User: The target is a DUF3788 family protein from Blautia.

Target sequence: MQVYFITLVVIGRKEMREAELLIPLCSDYVQTVFKNTKVGNGQKWLMIEGRDREILQDVFSLLQLRIGK

Starting nanobody, numbered sequentially along the chain: EVQLVESGGGLVQPGGSLRLSCAASGRTSGIYKMGWFRQAPGKGRELVASINPRSGSTYYPDSVEGRFTISRDNAKRMVYLQMNSLRAEDTAVYYCAALWQDRGGYTSMYWGQGTQVTVSS

Predicted starting complex, target first:
Amino acid sequence: MQVYFITLVVIGRKEMREAELLIPLCSDYVQTVFKNTKVGNGQKWLMIEGRDREILQDVFSLLQLRIGK
Amino acid sequence: EVQLVESGGGLVQPGGSLRLSCAASGRTSGIYKMGWFRQAPGKGRELVASINPRSGSTYYPDSVEGRFTISRDNAKRMVYLQMNSLRAEDTAVYYCAALWQDRGGYTSMYWGQGTQVTVSS
């Protein structure tokens, strides 16, 4: 049985420009989540399932946009 | 640290071709994604090609698909962008980019200095 970790990644107005540069380098799954998530109050609330190592690397890169600021 | 150095830019007529190269050096074992971006005057940077280092899969936006090809030589730590059928709207500074990550998930995004591509009749 495969277990998924679910991470909520918030991309706000301050991070959006950097996220738009980072997302195209992410996996197809993460790009799709970004594309399909609507902006609410200038933010995207990305629900990302940690399915494999590549996706987790993408999650860490996106989380660091808020932390590294 | 990782250093990226682009080369191969220049002046070319519409319909012409150029091949860009990106040499990576330093702690390159942590690089897990690479791609090419471009920035036209007065505009933001946009992706024009990327490569998944594990699968070798590539991605291109519609504006360049069929004309641009990204490739990687892992042994040489090189990434290439072959640009064919160039158009005036392809004029931009082209940047190589890499995502680097350590075992703990600390992530850095590295950029080269850029190389100018000018397509002019």
């Amino acid at each position: 049985m495969q277990v998924y970790f679910i991470t909520l990644v918030v991309i706000g107005r301050k991070e959006m420009r950097e996220a738009e540069l980072l997302i195209p380098l992410c996996s197809d799954y993460v790009q799709t989540v970004f594309k399909n998530t609507k902006v609410g109050n200038g933010q995207k609330w990305l629900m990302i399932e940690g399915r494999d190592r590549e996706i987790l690397q993408d999650v860490f890169s996106l989380l660091q946009l808020r932390i590294g600021k | 640290e990782v250093q990226l150095v682009e080369s191969g830019g220049g002046l070319v007529q519409p319909g012409g071709s150029l091949r860009l190269s990106c040499a990576a050096s330093g702690r390159t074992s942590g690089i897990y994604k690479m791609g090419w971006f471009r920035q036209a005057p007065g505009k933001g940077r946009e992706l024009v090609a990327s490569i998944n280092p594990r699968s070798g899969s590539t991605y291109y936006p519609d504006s360049v698909e069929g004309r641009f090809t990204i490739s990687r030589d892992n042994a040489k730590r090189m990434v290439y962008l072959q640009m064919n059928s160039l158009r005036a709207e392809d004029t931009a500074v082209y940047y190589c980019a890499a995502l680097w990550q350590d075992r703990g998930g600390y992530t850095s995004m590295y950029w080269g200095q850029g190389t100018q591509v000018t397509v002019s009749s």

All structures and binding effects here are computational predictions, not experimental measurements.

The first candidate is Y32L/G104Y. The nanobody's Y32, in CDR1, rests against target Q57, while G104 in CDR3 has no lasting contact. What happens?

Model: Computed binding is essentially unchanged, so the starting design remains the current lead. L32 only grazes target Q57, and Y104 finds no partner. Binder Q101 loses part of its hold on Q57, while binder T107 gains hydrogen bonds to target S61 and Q64 and binder Y106 reaches target F60. These shifts may cancel out.

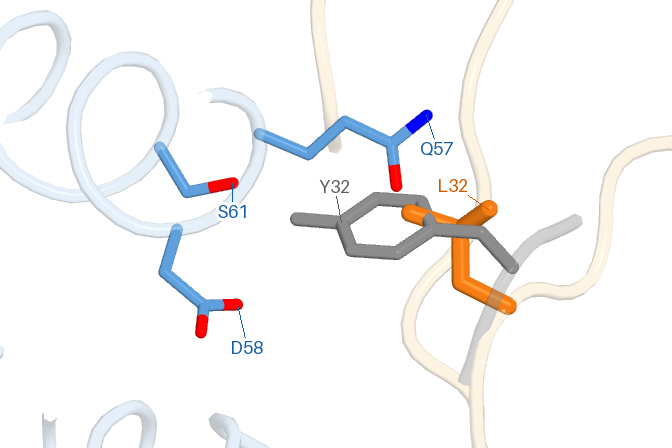
Y32L beside target Q57, D58 and S61, with the old side chain gray, the new one orange and target residues blue. In every panel, a dashed line is a polar contact in that particular model; the text goes by what most predictions agree on, which may be fewer bonds.

User: What about S50F/T107Y? S50 in CDR2 brushes target P24 and L25, and T107 in CDR3 sits against target S61 and Q64.

Model: It ranks far worse, and no reliable complex emerges. Both substitutions put large rings where small side chains already meet the target, so crowding at either site is plausible.

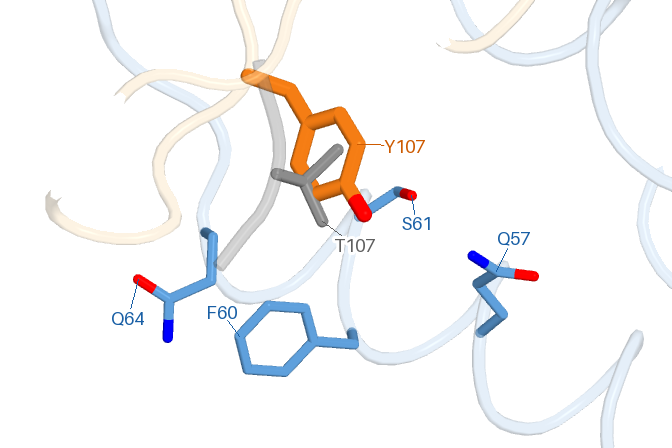
T107Y with target Q57, F60, S61 and Q64.

User: Next is G35N/N52I/Q101S/G105I. G35 in CDR1 skims target L25, and N52 in CDR2 skims target E54. In CDR3, Q101 hydrogen-bonds to the backbone and side chain of target Q57, and G105 lightly meets target F60 and Q64.

Model: Computed binding goes down sharply, leaving the binder's placement uncertain. Serine may be too short to keep Q101's hydrogen bonds, but any of the four substitutions could contribute.

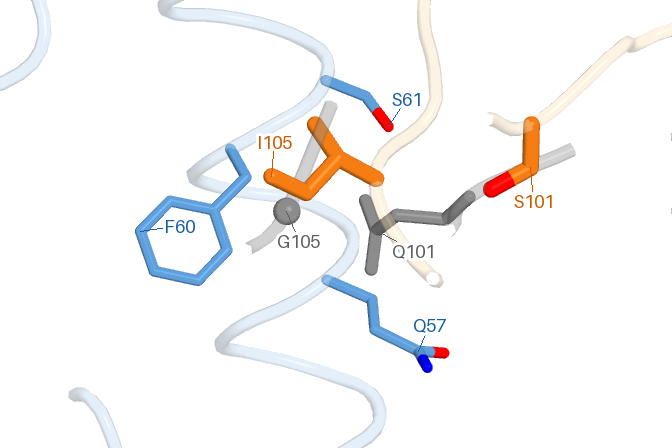
Q101S and G105I near target Q57, F60 and S61.

User: And G35N/G105P, at the same two glycines bordering target L25, F60 and Q64?

Model: This also ranks far worse, without a dependable binding mode. G35N is common to both candidates, and asparagine may not fit beside target L25. Proline could also distort CDR3, so the cause stays open.

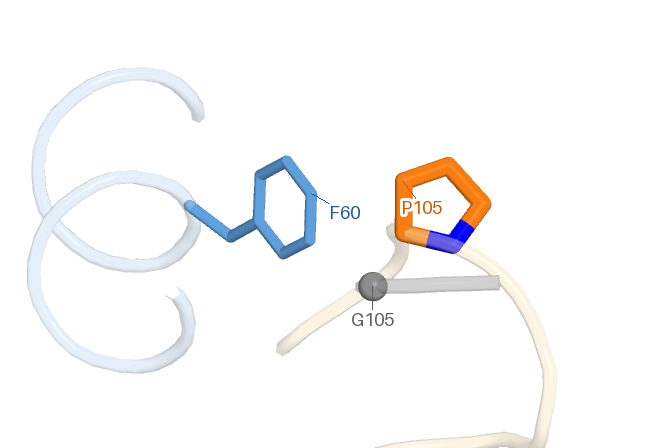
G105P next to target F60.

User: How does P53I/G105Y fare? P53 in CDR2 makes no regular contact, and G105 only skirts target F60 and Q64.

Model: Computed binding goes up, and this becomes the current lead, carrying both substitutions forward. Y105 lies against target L56, Q57 and F60, while I53 stays off the target. The ring probably covers a largely hydrophobic helix surface that glycine leaves bare, although its effect is not separated from that of I53.

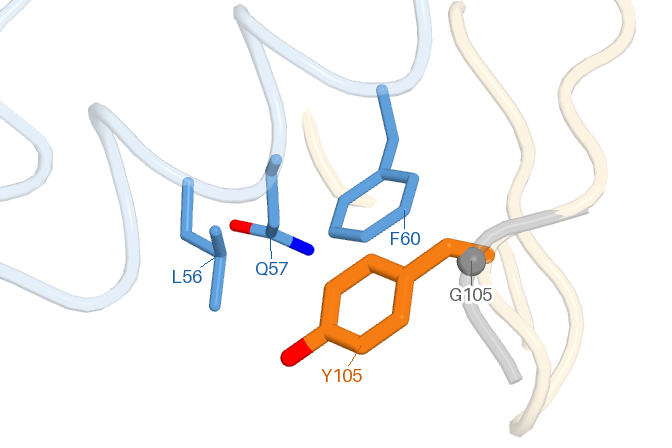
G105Y with target L56, Q57 and F60.

User: Now Y32R/N52K. In the current lead, Y32 leans on target Q57, and N52 hydrogen-bonds to target E54.

Model: The candidate ranks worse. K52 forms a salt bridge with E54, and binder M109 gains contact with target L22 and L25, but R32 leaves Q57. The new bridge may add little, since binder K33 already pairs with E54, and three basic side chains so close together could repel one another.

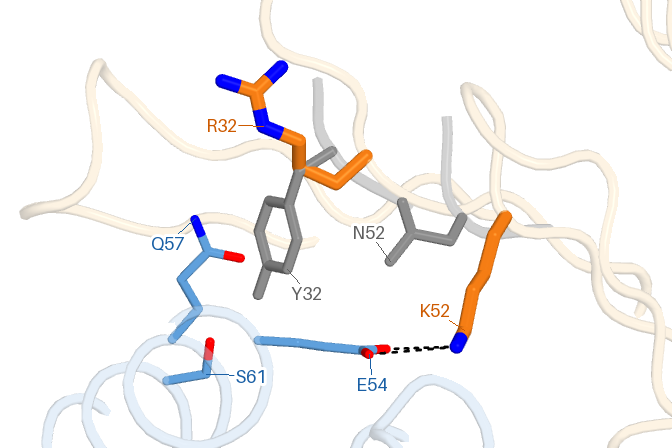
Y32R and N52K around target E54, Q57 and S61.

User: What does Q101L/Y105F do? Q101 hydrogen-bonds to target Q57, and Y105 covers target L56, Q57 and F60.

Model: There is a large drop in computed binding. L101 still touches Q57 but cannot make the side-chain hydrogen bonds, and F105 leaves its patch, merely brushing target Q64. Losing the polar anchor may let the loop shift, though the missing tyrosine hydroxyl could matter too.

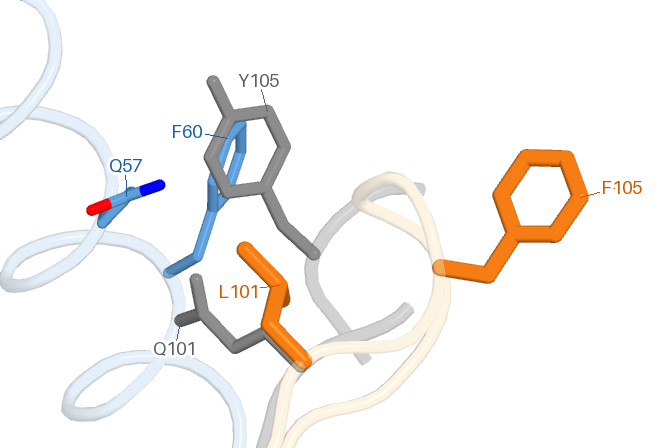
Y105F and Q101L near target Q57 and F60, with the old binder laid onto the new pose.

User: Consider Y32T/R54D/Y106K/M109I. Y32 contacts target Q57, and R54 in CDR2 lies near the similarly charged target R53. In CDR3, Y106 rests on target Q64, and M109 grazes target L21 and L25.

Model: It ranks far worse, and the prediction settles on no clear arrangement. Aspartate opposite target R53 looks attractive on charge alone, but any benefit is hidden by the combined effect, which cannot be traced to one position.

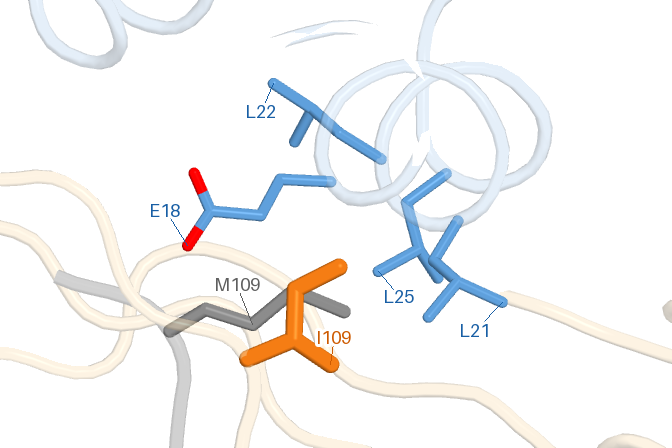
M109I among target E18, L21, L22 and L25.

User: And K33E/Y105L? K33 in CDR1 forms a salt bridge with target E54 and a hydrogen bond to the backbone of target L25. Y105 lies over target L56, Q57 and F60.

Model: Computed binding goes down steeply, with no trustworthy complex to inspect. Glutamate would face an acidic partner and could not donate the backbone hydrogen bond, making K33E a likely cause. Leucine at 105 also gives up the aromatic ring.

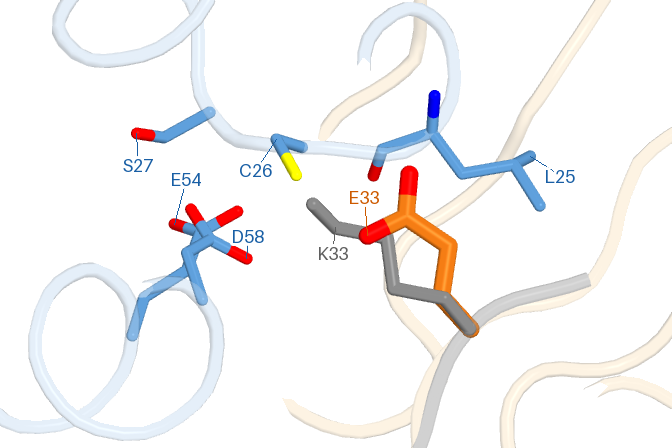
K33E with target L25, E54 and D58, the variant laid onto the earlier design's pose.

User: What about Y32S/K33L/M34I/T107I? Y32 meets target Q57, K33 holds target E54 and L25, and M34 skims L25. T107 touches target S61, and its backbone hydrogen-bonds to target Q64.

Model: This ranks far worse and yields no convincing docked structure. Leucine cannot supply lysine's charge or side-chain hydrogen bond, so losing K33 is again a reasonable suspect, though three other residues change with it.

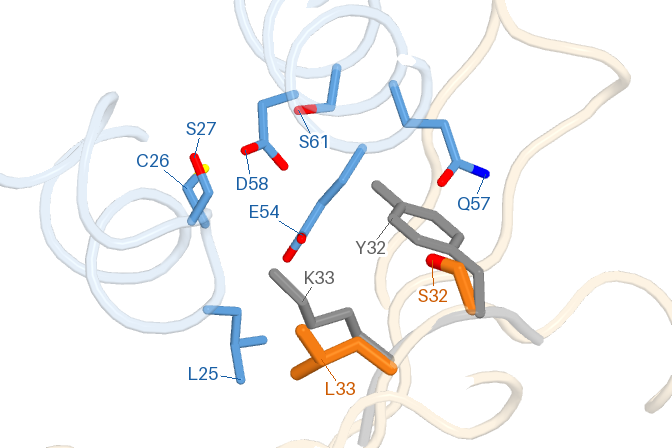
K33L and Y32S near target L25, E54 and Q57, the variant laid onto the earlier design's pose.

User: Next comes S55T/W100R/Y106R/S108D. Y106 sits against target Q64, while S55 in CDR2 and W100 and S108 in CDR3 have no consistent contacts.

Model: The candidate ranks better, and all four substitutions pass into the current lead. R106 only brushes Q64, and the other three stay clear of the target. Elsewhere, binder Y59 meets target Q31 and binder M109 meets target L25, while binder N52 loses its hydrogen bond to target E54 and binder Y105 eases off target Q57. The contacts do not clearly explain the gain.

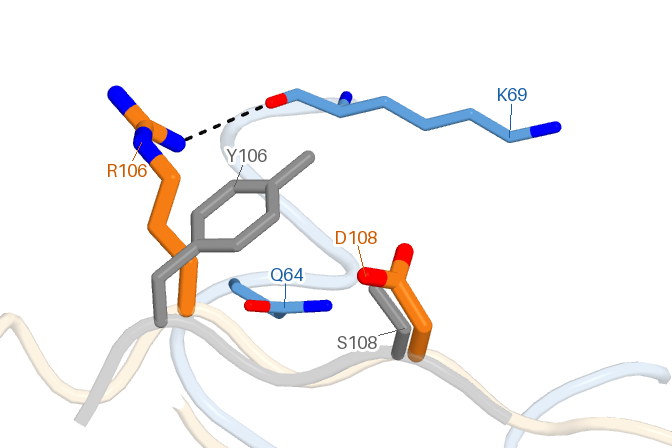
Y106R and S108D with target Q64 and K69.

User: How about Y59F/G104Y? Y59 in CDR2 now rests against target Q31, and G104 still has no partner.

Model: Computed binding goes up, making this the current lead with both substitutions kept. F59 retains the Q31 contact, and Y104 makes no stable contact. Removing the hydroxyl may let the ring settle more comfortably, or Y104 may shape the loop, but the contacts do not decide between these explanations.

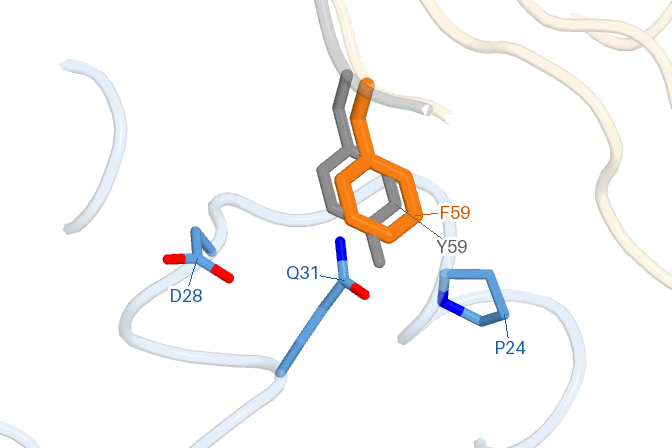
Y59F beside target P24, D28 and Q31.

User: Then Y32N/M109I. Y32 lies against target Q57, and M109 lightly touches target L21 and L25.

Model: It ranks far worse. I109 fits against target L21 and L22, and binder K33 gains a salt bridge to target D58. However, N32 hardly reaches Q57, and binder Q101 loses its hydrogen bond to that side chain. Weaker support around Q57 may outweigh the gains, though the earlier neutral candidate with L32 shows that tyrosine is not indispensable.

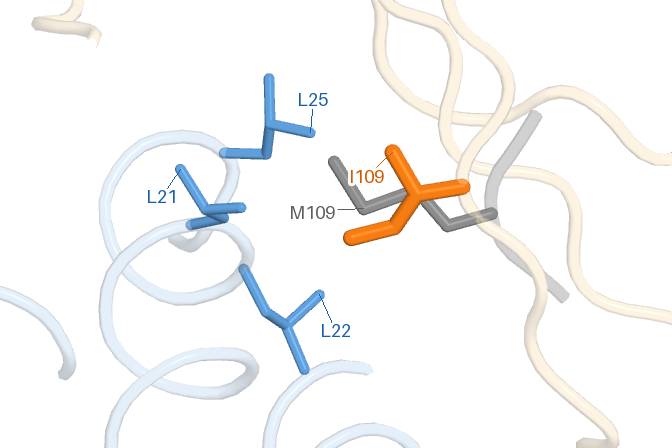
M109I with target L21, L22 and L25.

User: What happens with K33H/F59Y? K33 pairs with target E54 and the backbone of target L25, and F59 contacts target Q31.

Model: Computed binding goes down by a wide margin. H33 keeps the backbone hydrogen bond but loses the salt bridge, and Y59 barely reaches Q31. New hydrogen bonds to target E54 and S61 from other binder residues do not compensate. Histidine is shorter than lysine and mostly neutral, which suggests that reach and charge matter here, although F59Y may share the cost.

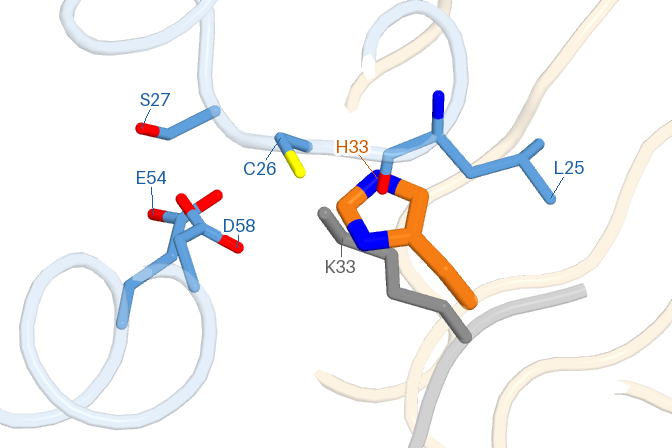
K33H near target L25, E54 and D58.

User: And F59Y/Y105G? F59 sits against target Q31, and Y105 against target F60.

Model: Restoring these two starting residues ranks worse. Y59 only skims target D28 and Q31, and G105 only skims target F60 and Q64. Both contacts loosen, which is consistent with the current rings being useful but does not apportion the loss.

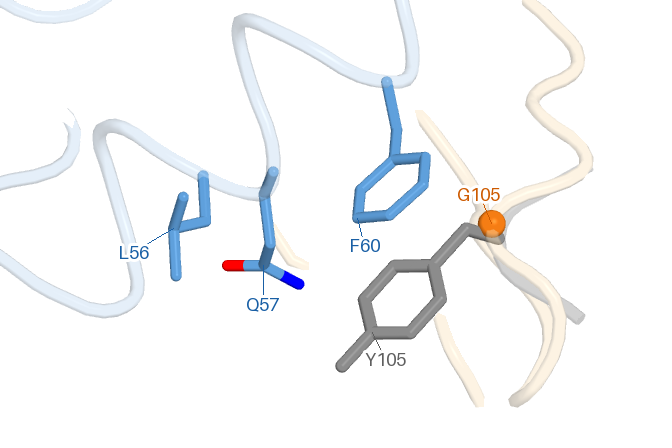
Y105G with target L56, Q57 and F60.

User: What of R54I/Y105D? R54 touches target R53 despite their shared charge, and Y105 rests on target F60.

Model: Here computed binding goes down heavily. I54 loses touch with the target, while D105 still meets F60. Binder F59 also leaves target Q31, and binder Q101 loses its bond to the backbone of target Q57. A carboxylate is probably a poor match for this hydrophobic surface, and the arginine contact may be more useful than its charge implies.

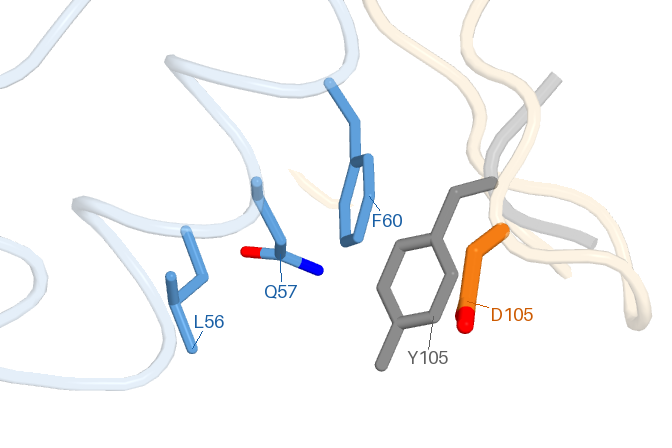
Y105D next to target L56, Q57 and F60.

User: How does L99M/T107H do? L99 in CDR3 nestles against target L22 and L25, and T107 contacts target S61 and Q64.

Model: It ranks far worse, with no well-defined complex. Histidine may crowd the helix, as tyrosine and isoleucine might at 107, and methionine may fit the target leucines less snugly. Neither substitution is isolated.

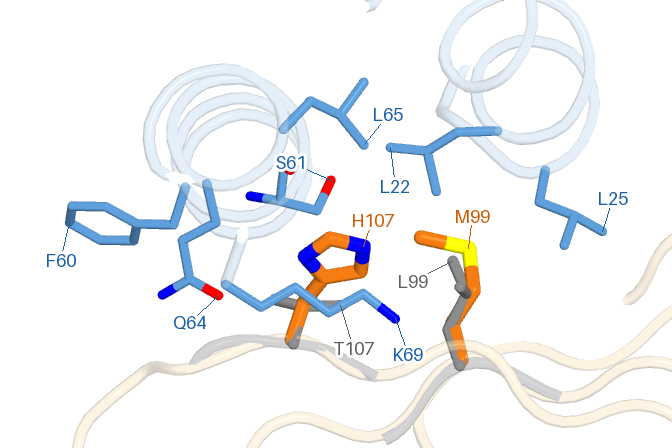
T107H and L99M with target L22, L25, S61 and Q64.

User: And Y105I/D108N? Y105 lies against target F60, and D108 just brushes target Q64.

Model: Computed binding goes down, so the current lead stays. I105 still touches F60, and N108 still brushes Q64. The similar contacts leave the loss unexplained, though a branched side chain may cover F60 less well than a flat ring, or the charge at 108 may help.

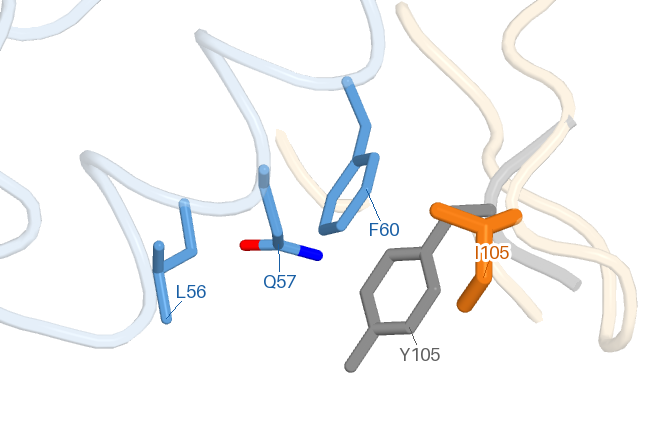
Y105I beside target L56, Q57 and F60.

User: Which design is best overall, and what does this target want?

Model: The best carries P53I/S55T/Y59F/W100R/G104Y/G105Y/Y106R/S108D. It ranks far better than the start, with a moderately confident predicted interface.

Final sequence: EVQLVESGGGLVQPGGSLRLSCAASGRTSGIYKMGWFRQAPGKGRELVASINIRTGSTFYPDSVEGRFTISRDNAKRMVYLQMNSLRAEDTAVYYCAALRQDRYYRTDMYWGQGTQVTVSS

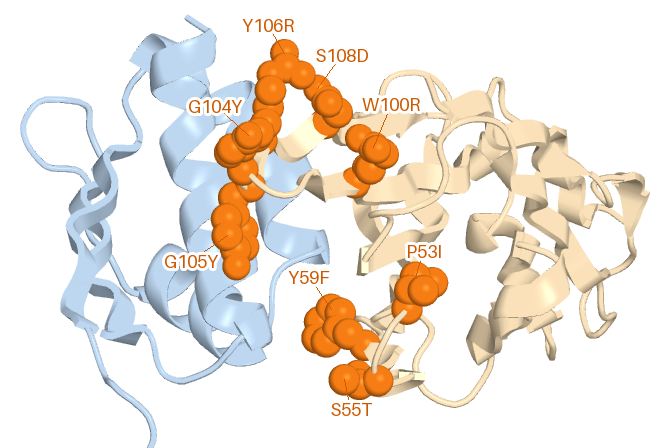
The whole final complex, with the target pale blue, the binder pale orange and side chains that differ from the start as orange spheres.

The predictions favor hydrophobic cover for target L21, L22, P24 and L25, supplied by binder L99 and framework residues F37, L47 and W111. Beside that patch, they favor a long, positive side chain at binder 33, where lysine reaches both target E54 and the L25 backbone.

Along the helix from target Q57 to Q64, they favor binder Q101 hydrogen-bonding to Q57 with Y32 alongside, tyrosine at 105 against F60, and a compact threonine at 107 by S61 and Q64. At the edge, phenylalanine at binder 59 suits target Q31.

They argue against removing the positive charge at binder 33 or the hydrogen bonding at 101, adding bulk at 35, 50 or 107, placing an acid against target F60, or replacing binder R54 on charge grounds alone. Because every candidate combines substitutions, these preferences are inferences from patterns, not isolated effects.